Student: The target is a bacterial integrase, possibly a single domain of it: MSFDPIAATESAKKVRALRKGKNYKKRTSKLEPFRAEIAKMYTSGASLELIALHLETKHKQYAARSTILRYLHSIGVTRHG

The starting binder is a nanobody: QVQLQESGGGLVQAGGSLRLSCAASGSISSFVAMGWYRQAPGKQRELVAHSFNFGFDDYADSVKGRFTISRDNAKNTVYLQMNSLKPEDTAVYYCNAIRSRSGGGFEHYWGQGTQVTVSS

Where do they meet?

Tutor: At a mostly helical site, where the target's hydrophobic M41, A46, L50 and L53 lie among polar residues such as E37, E49, H54 and K58. Numbering is sequential along each chain, with no antibody scheme. Every structure and binding outcome here is computed, and none is measured.

Student: Suppose F54S/H108K were present. Would the nanobody become a poorer binder?

Tutor: Yes, a far poorer one by prediction. Binder F54, in CDR2, covers target M41, S44, A46 and L50, while H108 in CDR3 only grazes target L53. The variant cannot be placed reliably on the target. Losing the ring's hydrophobic surface is a plausible cause, though the two mutations aren't separated.

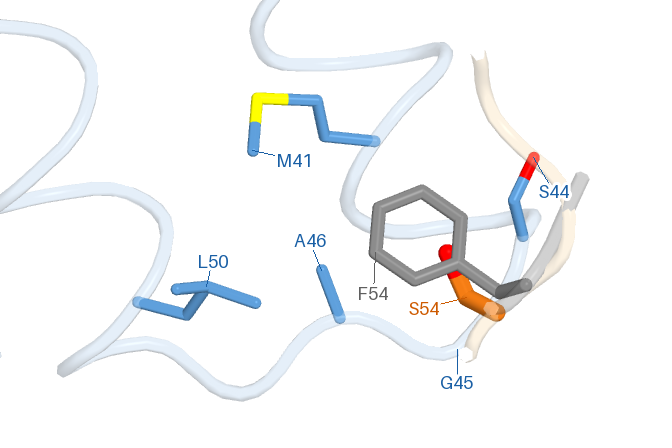
Binder F54S beside target M41, S44, A46 and L50, with the old side chain gray, the new one orange and target residues blue. Dashes in these pictures mark polar contacts in a single prediction; the discussion ignores those that don't recur across predictions.

Student: Would you label the I98S/G104S variant a gain, a loss or neutral?

Tutor: A predicted loss, so the starting design remains the current lead. In CDR3, I98 rests against target L53, a hydrophobic contact that small, polar serine doesn't maintain. Binder S104 brushes target E49, as glycine does, and also R65. The missing L53 contact may be the cost, but either mutation could contribute.

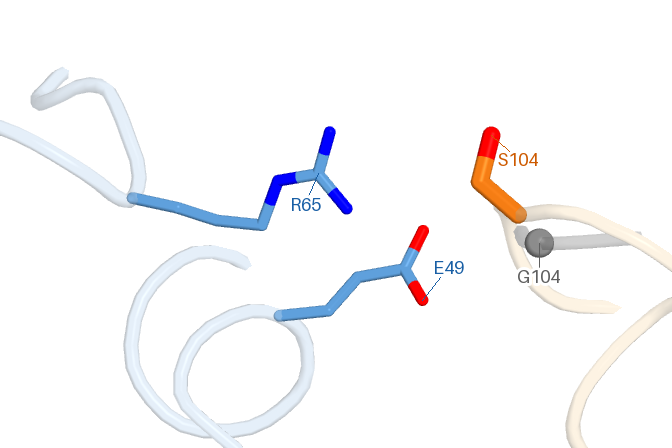
Binder G104S near target E49 and R65.

Student: Does D58T make it a weaker binder?

Tutor: No, a stronger one in the model, and it becomes the current lead. In CDR2, D58 forms a salt bridge with target K58 but sits near the negatively charged target E37. Threonine gives up the bridge and keeps the contact with target H54, while binder F56 now reaches E37. Relieving the repulsion seems to outweigh losing the bridge.

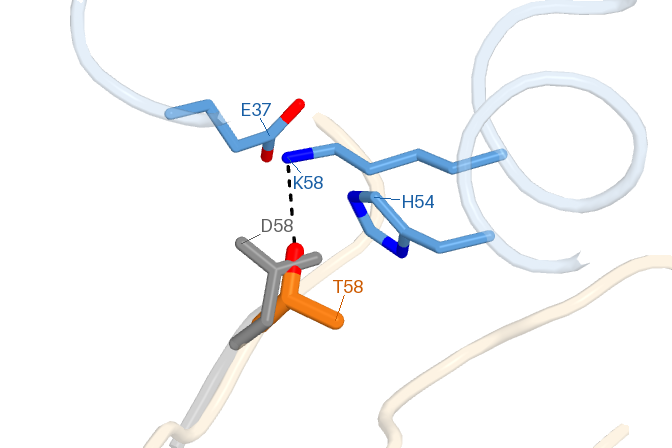
Binder D58T among target E37, H54 and K58.

Student: Is binding impaired by F52Y?

Tutor: No, it's predicted to be preserved, and the lead stays as it is. Either ring at this CDR2 position lies against target M41, L50 and H54. Tyrosine adds a hydrogen bond to H54, which perhaps only repays the cost of taking its hydroxyl out of water.

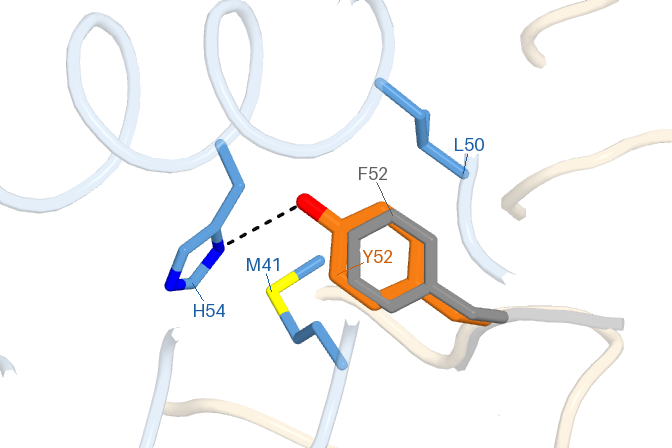
Binder F52Y with target M41, L50 and H54.

Student: Relative to the current lead, would A33V/F52Y be expected to raise or lower binding?

Tutor: Raise it, most likely, and both mutations are carried forward. In CDR1, A33 has no lasting contact, whereas valine lightly meets target L50 and L53. Binder Y52 keeps the old ring's partners. Binder H50 replaces L47 against target T57, and binder F56 trades target E37 for H54. Since F52Y alone is neutral, the benefit probably comes from valine or from the pairing.

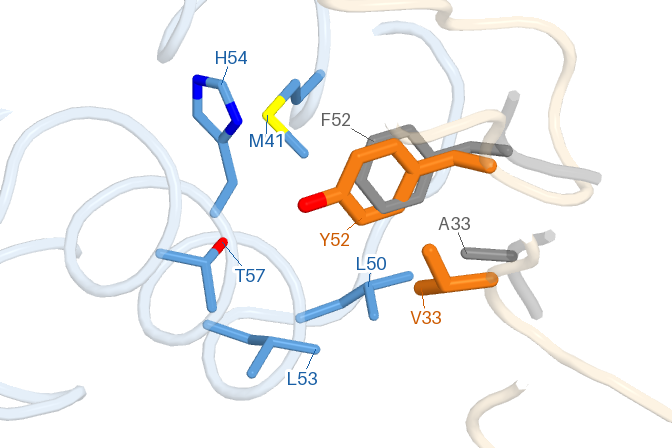
Binder A33V/F52Y with target M41, L50, L53, H54 and T57.

Student: Does Y59L strengthen binding?

Tutor: No, computed binding stays about the same, so Y59 remains. Tyrosine and leucine at this CDR2 position both merely skim target K58, leaving little to gain or lose.

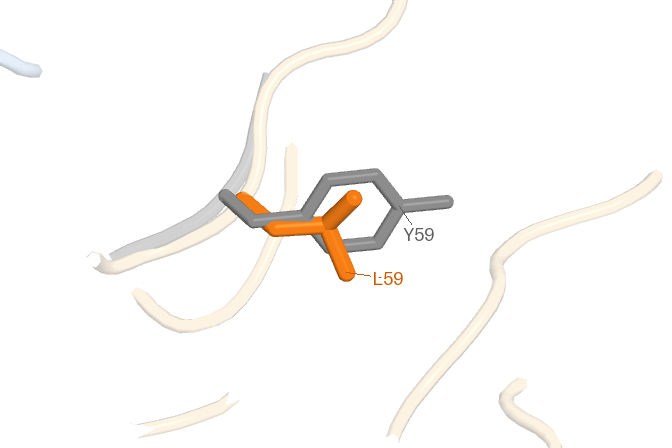
Binder Y59L, with no target residue near enough to be drawn.

Student: Suppose we had F54Y/F56Y. Would that be a poorer binder?

Tutor: Yes, a much poorer one is predicted. Binder residue 54 still meets target M41, S44, A46 and L50, and binder residue 56 still meets target K40, M41 and H54, so the contacts don't explain the drop. An added hydroxyl might be buried without a partner, but neither mutation can be singled out.

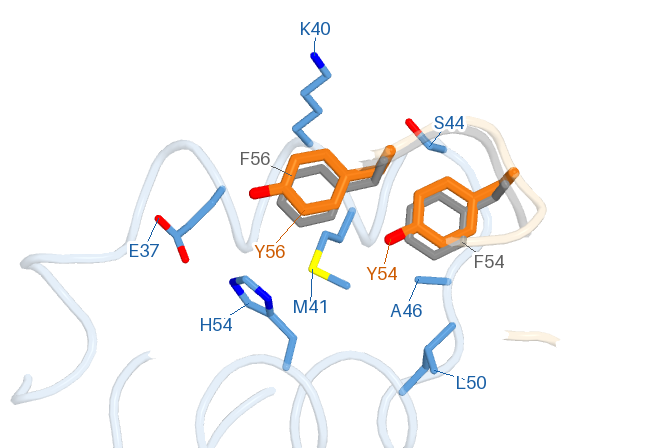
Binder F54Y/F56Y with target K40, M41, S44, A46, L50 and H54.

Student: Is G105P a gain, a loss or neutral?

Tutor: Neutral in the prediction, and it isn't kept. The backbone of G105, in CDR3, hydrogen-bonds to target E49. Proline has no amide hydrogen to donate and makes no persistent contact. That bond may be worth little, or a stiffer loop may compensate.

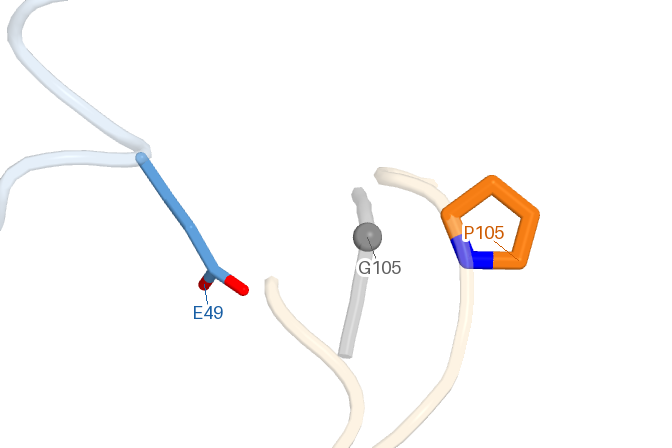
Binder G105P near target E49.

Student: Does F54V make the nanobody a weaker binder?

Tutor: No, it's modelled as stronger, and it joins D58T and A33V/F52Y in the current lead. Valine keeps target S44 and A46 but lets go of M41 and L50. Meanwhile, binder Y52 gains a hydrogen bond to the backbone of target H54, and binder F56 regains target E37. A compact hydrophobic residue may let CDR2 settle more favorably.

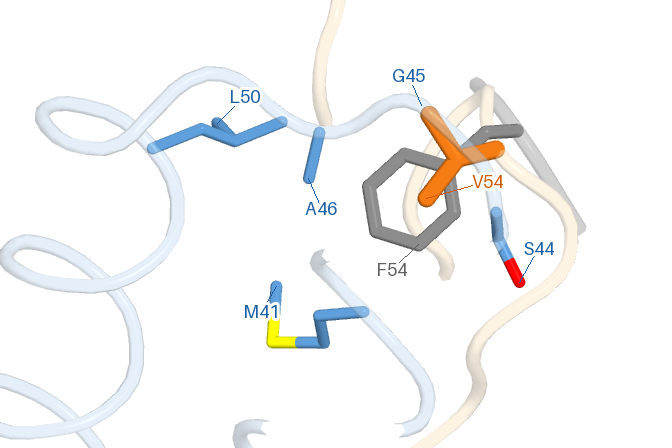
Binder F54V beside target M41, S44, G45, A46 and L50.

Student: Is binding impaired by V54L?

Tutor: Yes, predicted binding is impaired, so valine stays. Leucine touches target G45 and A46 instead of S44 and A46, and binder Y52 loses its bond to the target backbone. The longer side chain, branching farther out, may nudge the loop out of position.

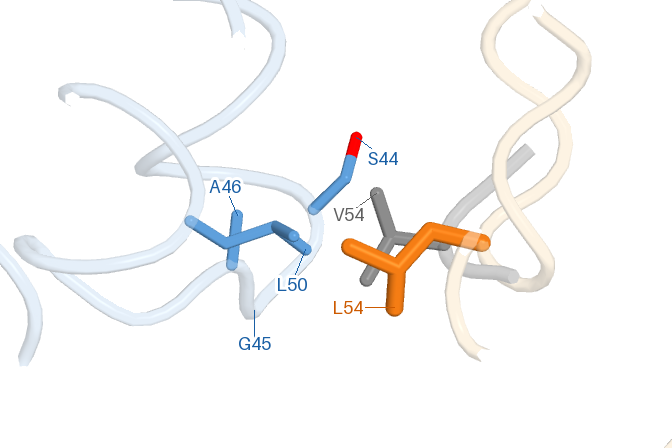
Binder V54L beside target S44, G45, A46 and L50.

Student: Against the current lead, should I98T/G104R raise or lower binding?

Tutor: Neither; it's expected to be about unchanged, and the lead stands. Threonine retains only a faint contact with target L53. Arginine replaces a glancing contact with target E49 by a positive charge near target R65, and binder Y52's bond to the target backbone disappears. These changes look unfavorable, so the contacts don't account for the tolerance.

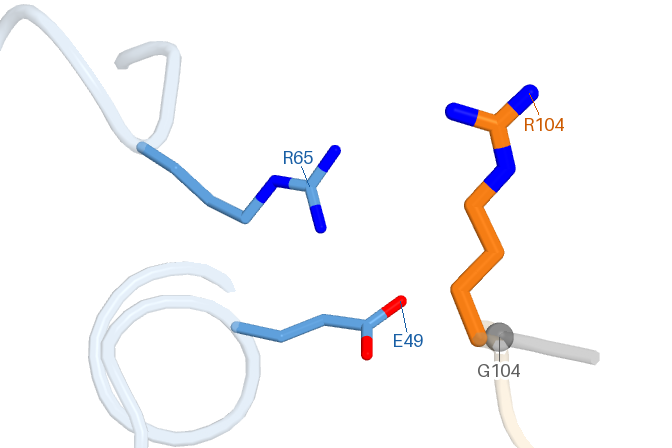
Binder G104R near target E49 and R65.

Student: Does Y52H/Y59R strengthen binding?

Tutor: No, modelled binding gets far weaker. Histidine keeps target M41 and L50 but loses both the packing and the hydrogen bond at target H54. Binder R59 just grazes target K58, as tyrosine does. I suspect the smaller, more polar ring at 52, although arginine may share the blame.

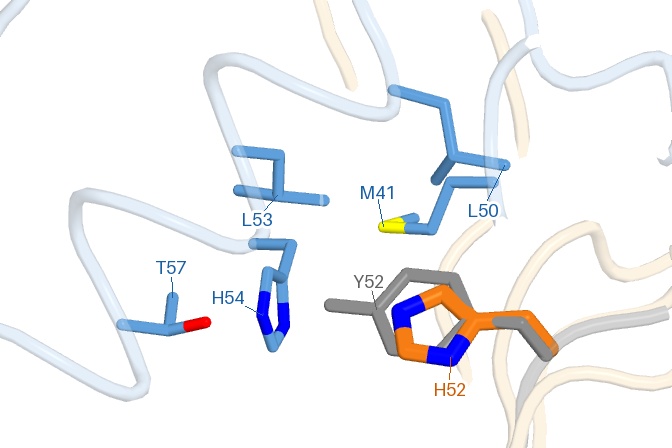
Binder Y52H with target M41, L50, L53, H54 and T57.

Student: Suppose T58D restored the original aspartate. Would the binder be poorer?

Tutor: Yes, poorer by prediction, so threonine stays. Aspartate recovers its salt bridge with target K58, but binder D61 loses its own bridge to that lysine, and the like charge near target E37 returns. Binder Y52 still bonds to target H54, though no longer to its backbone. This supports the earlier case for an uncharged residue here.

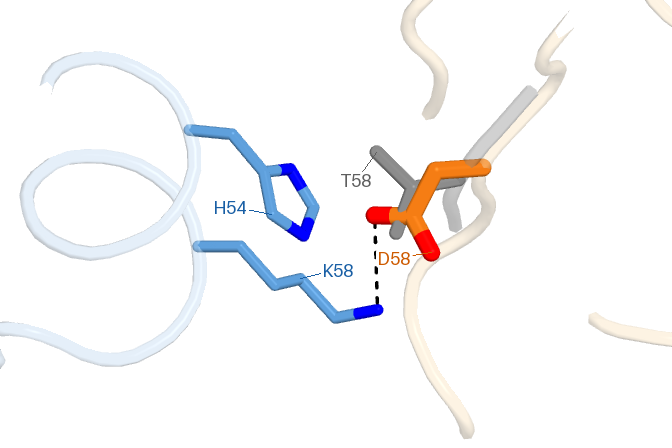
Binder T58D beside target H54 and K58.

Student: How would you label Y52L: gain, loss or neutral?

Tutor: A large predicted loss. Leucine still reaches target M41 and L50, but both it and binder F56 lose contact with target H54, and the bridge from binder D61 to target K58 goes too. Hydrophobicity alone appears insufficient, and spanning this patch may take a large ring.

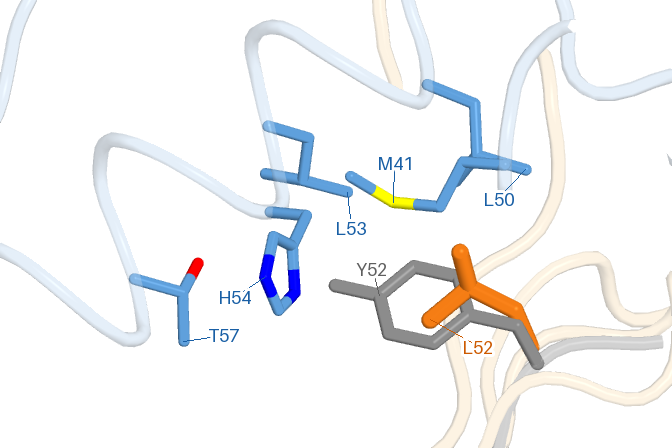
Binder Y52L with target M41, L50, L53, H54 and T57.

Student: Does N53Q/F106L make it a weaker binder?

Tutor: No, computed binding is essentially unchanged, and the pair isn't adopted. In CDR2, glutamine drops asparagine's slight contact with target L50. In CDR3, leucine covers target E49, L50 and L53 just as F106 does, suggesting that this position can do without a ring. Binder Y52 also takes over from I98 against target L53.

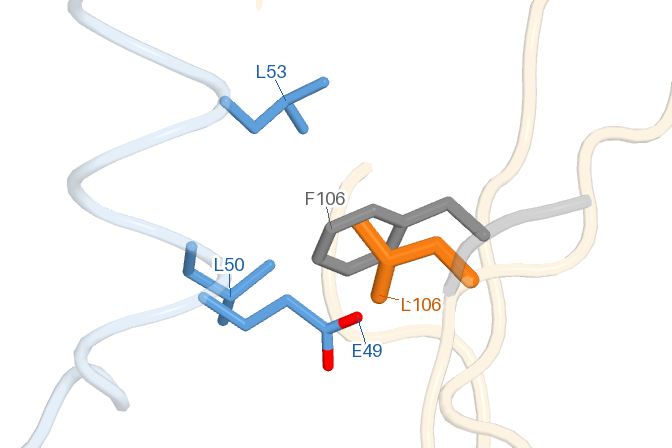
Binder F106L against target E49, L50 and L53.

Student: Is binding impaired by Y52R?

Tutor: Yes, severely, according to the prediction. Tyrosine spans target M41, L50 and H54, whereas the arginine variant yields no trustworthy bound arrangement, so its contacts are unknown. A flexible, charged side chain probably suits this largely hydrophobic patch badly.

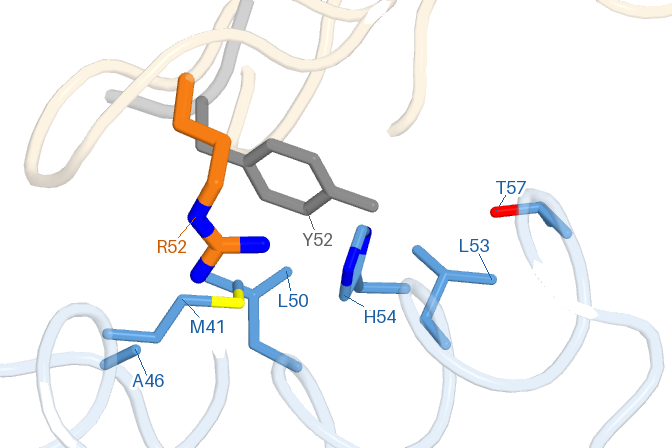
Binder Y52R laid onto the current lead's pose, with target M41, A46, L50, L53, H54 and T57.

Student: Would V33I be expected to raise or lower binding relative to the lead?

Tutor: Lower it, most likely. Valine lightly touches target L50 and L53, while isoleucine presses more fully against L50, and binder Y52's hydrogen bond moves off the backbone of target H54. The extra bulk may disturb how tyrosine sits.

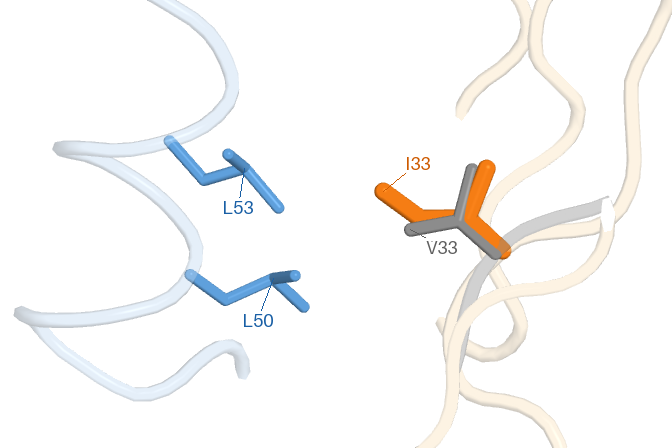
Binder V33I beside target L50 and L53.

Student: Which design comes out best overall?

Tutor: The one carrying A33V/F52Y/F54V/D58T, which has a confidently modelled interface and is predicted to bind far better than the start. Its sequence is: QVQLQESGGGLVQAGGSLRLSCAASGSISSFVVMGWYRQAPGKQRELVAHSYNVGFDTYADSVKGRFTISRDNAKNTVYLQMNSLKPEDTAVYYCNAIRSRSGGGFEHYWGQGTQVTVSS

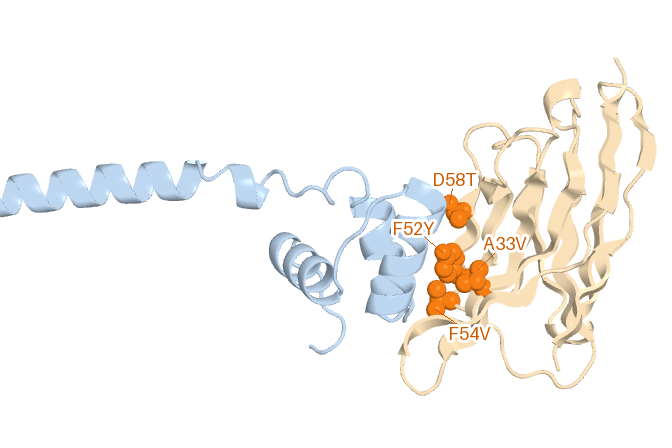
The final complex, with the target pale blue, the binder pale orange and side chains that differ from the start as orange spheres.

Student: So what does this target want from a binder?

Tutor: The predictions favor an interface centered on CDR2, with a large aromatic ring at binder position 52 across target M41, L50 and H54. Around it, they favor compact valine at 54 against target S44 and A46, uncharged threonine at 58 near target E37, and valine at 33 alongside Y52. Binder F56 covers target E37, K40, M41 and H54, while binder V32, I98 and F106 supply hydrophobic contact around target L50 and L53. Binder positions 59, 105 and 106 appear more forgiving.

They disfavor leucine or arginine at 52, leucine at 54, isoleucine at 33, aspartate at 58, and tyrosines at 54 and 56 together. Histidine at 52 and serine at 54 or 98 are also suspect, though each appears only with a second mutation. Overall, fitting the surface and avoiding the charge of target E37 seem to count for more than adding a hydrogen bond or salt bridge.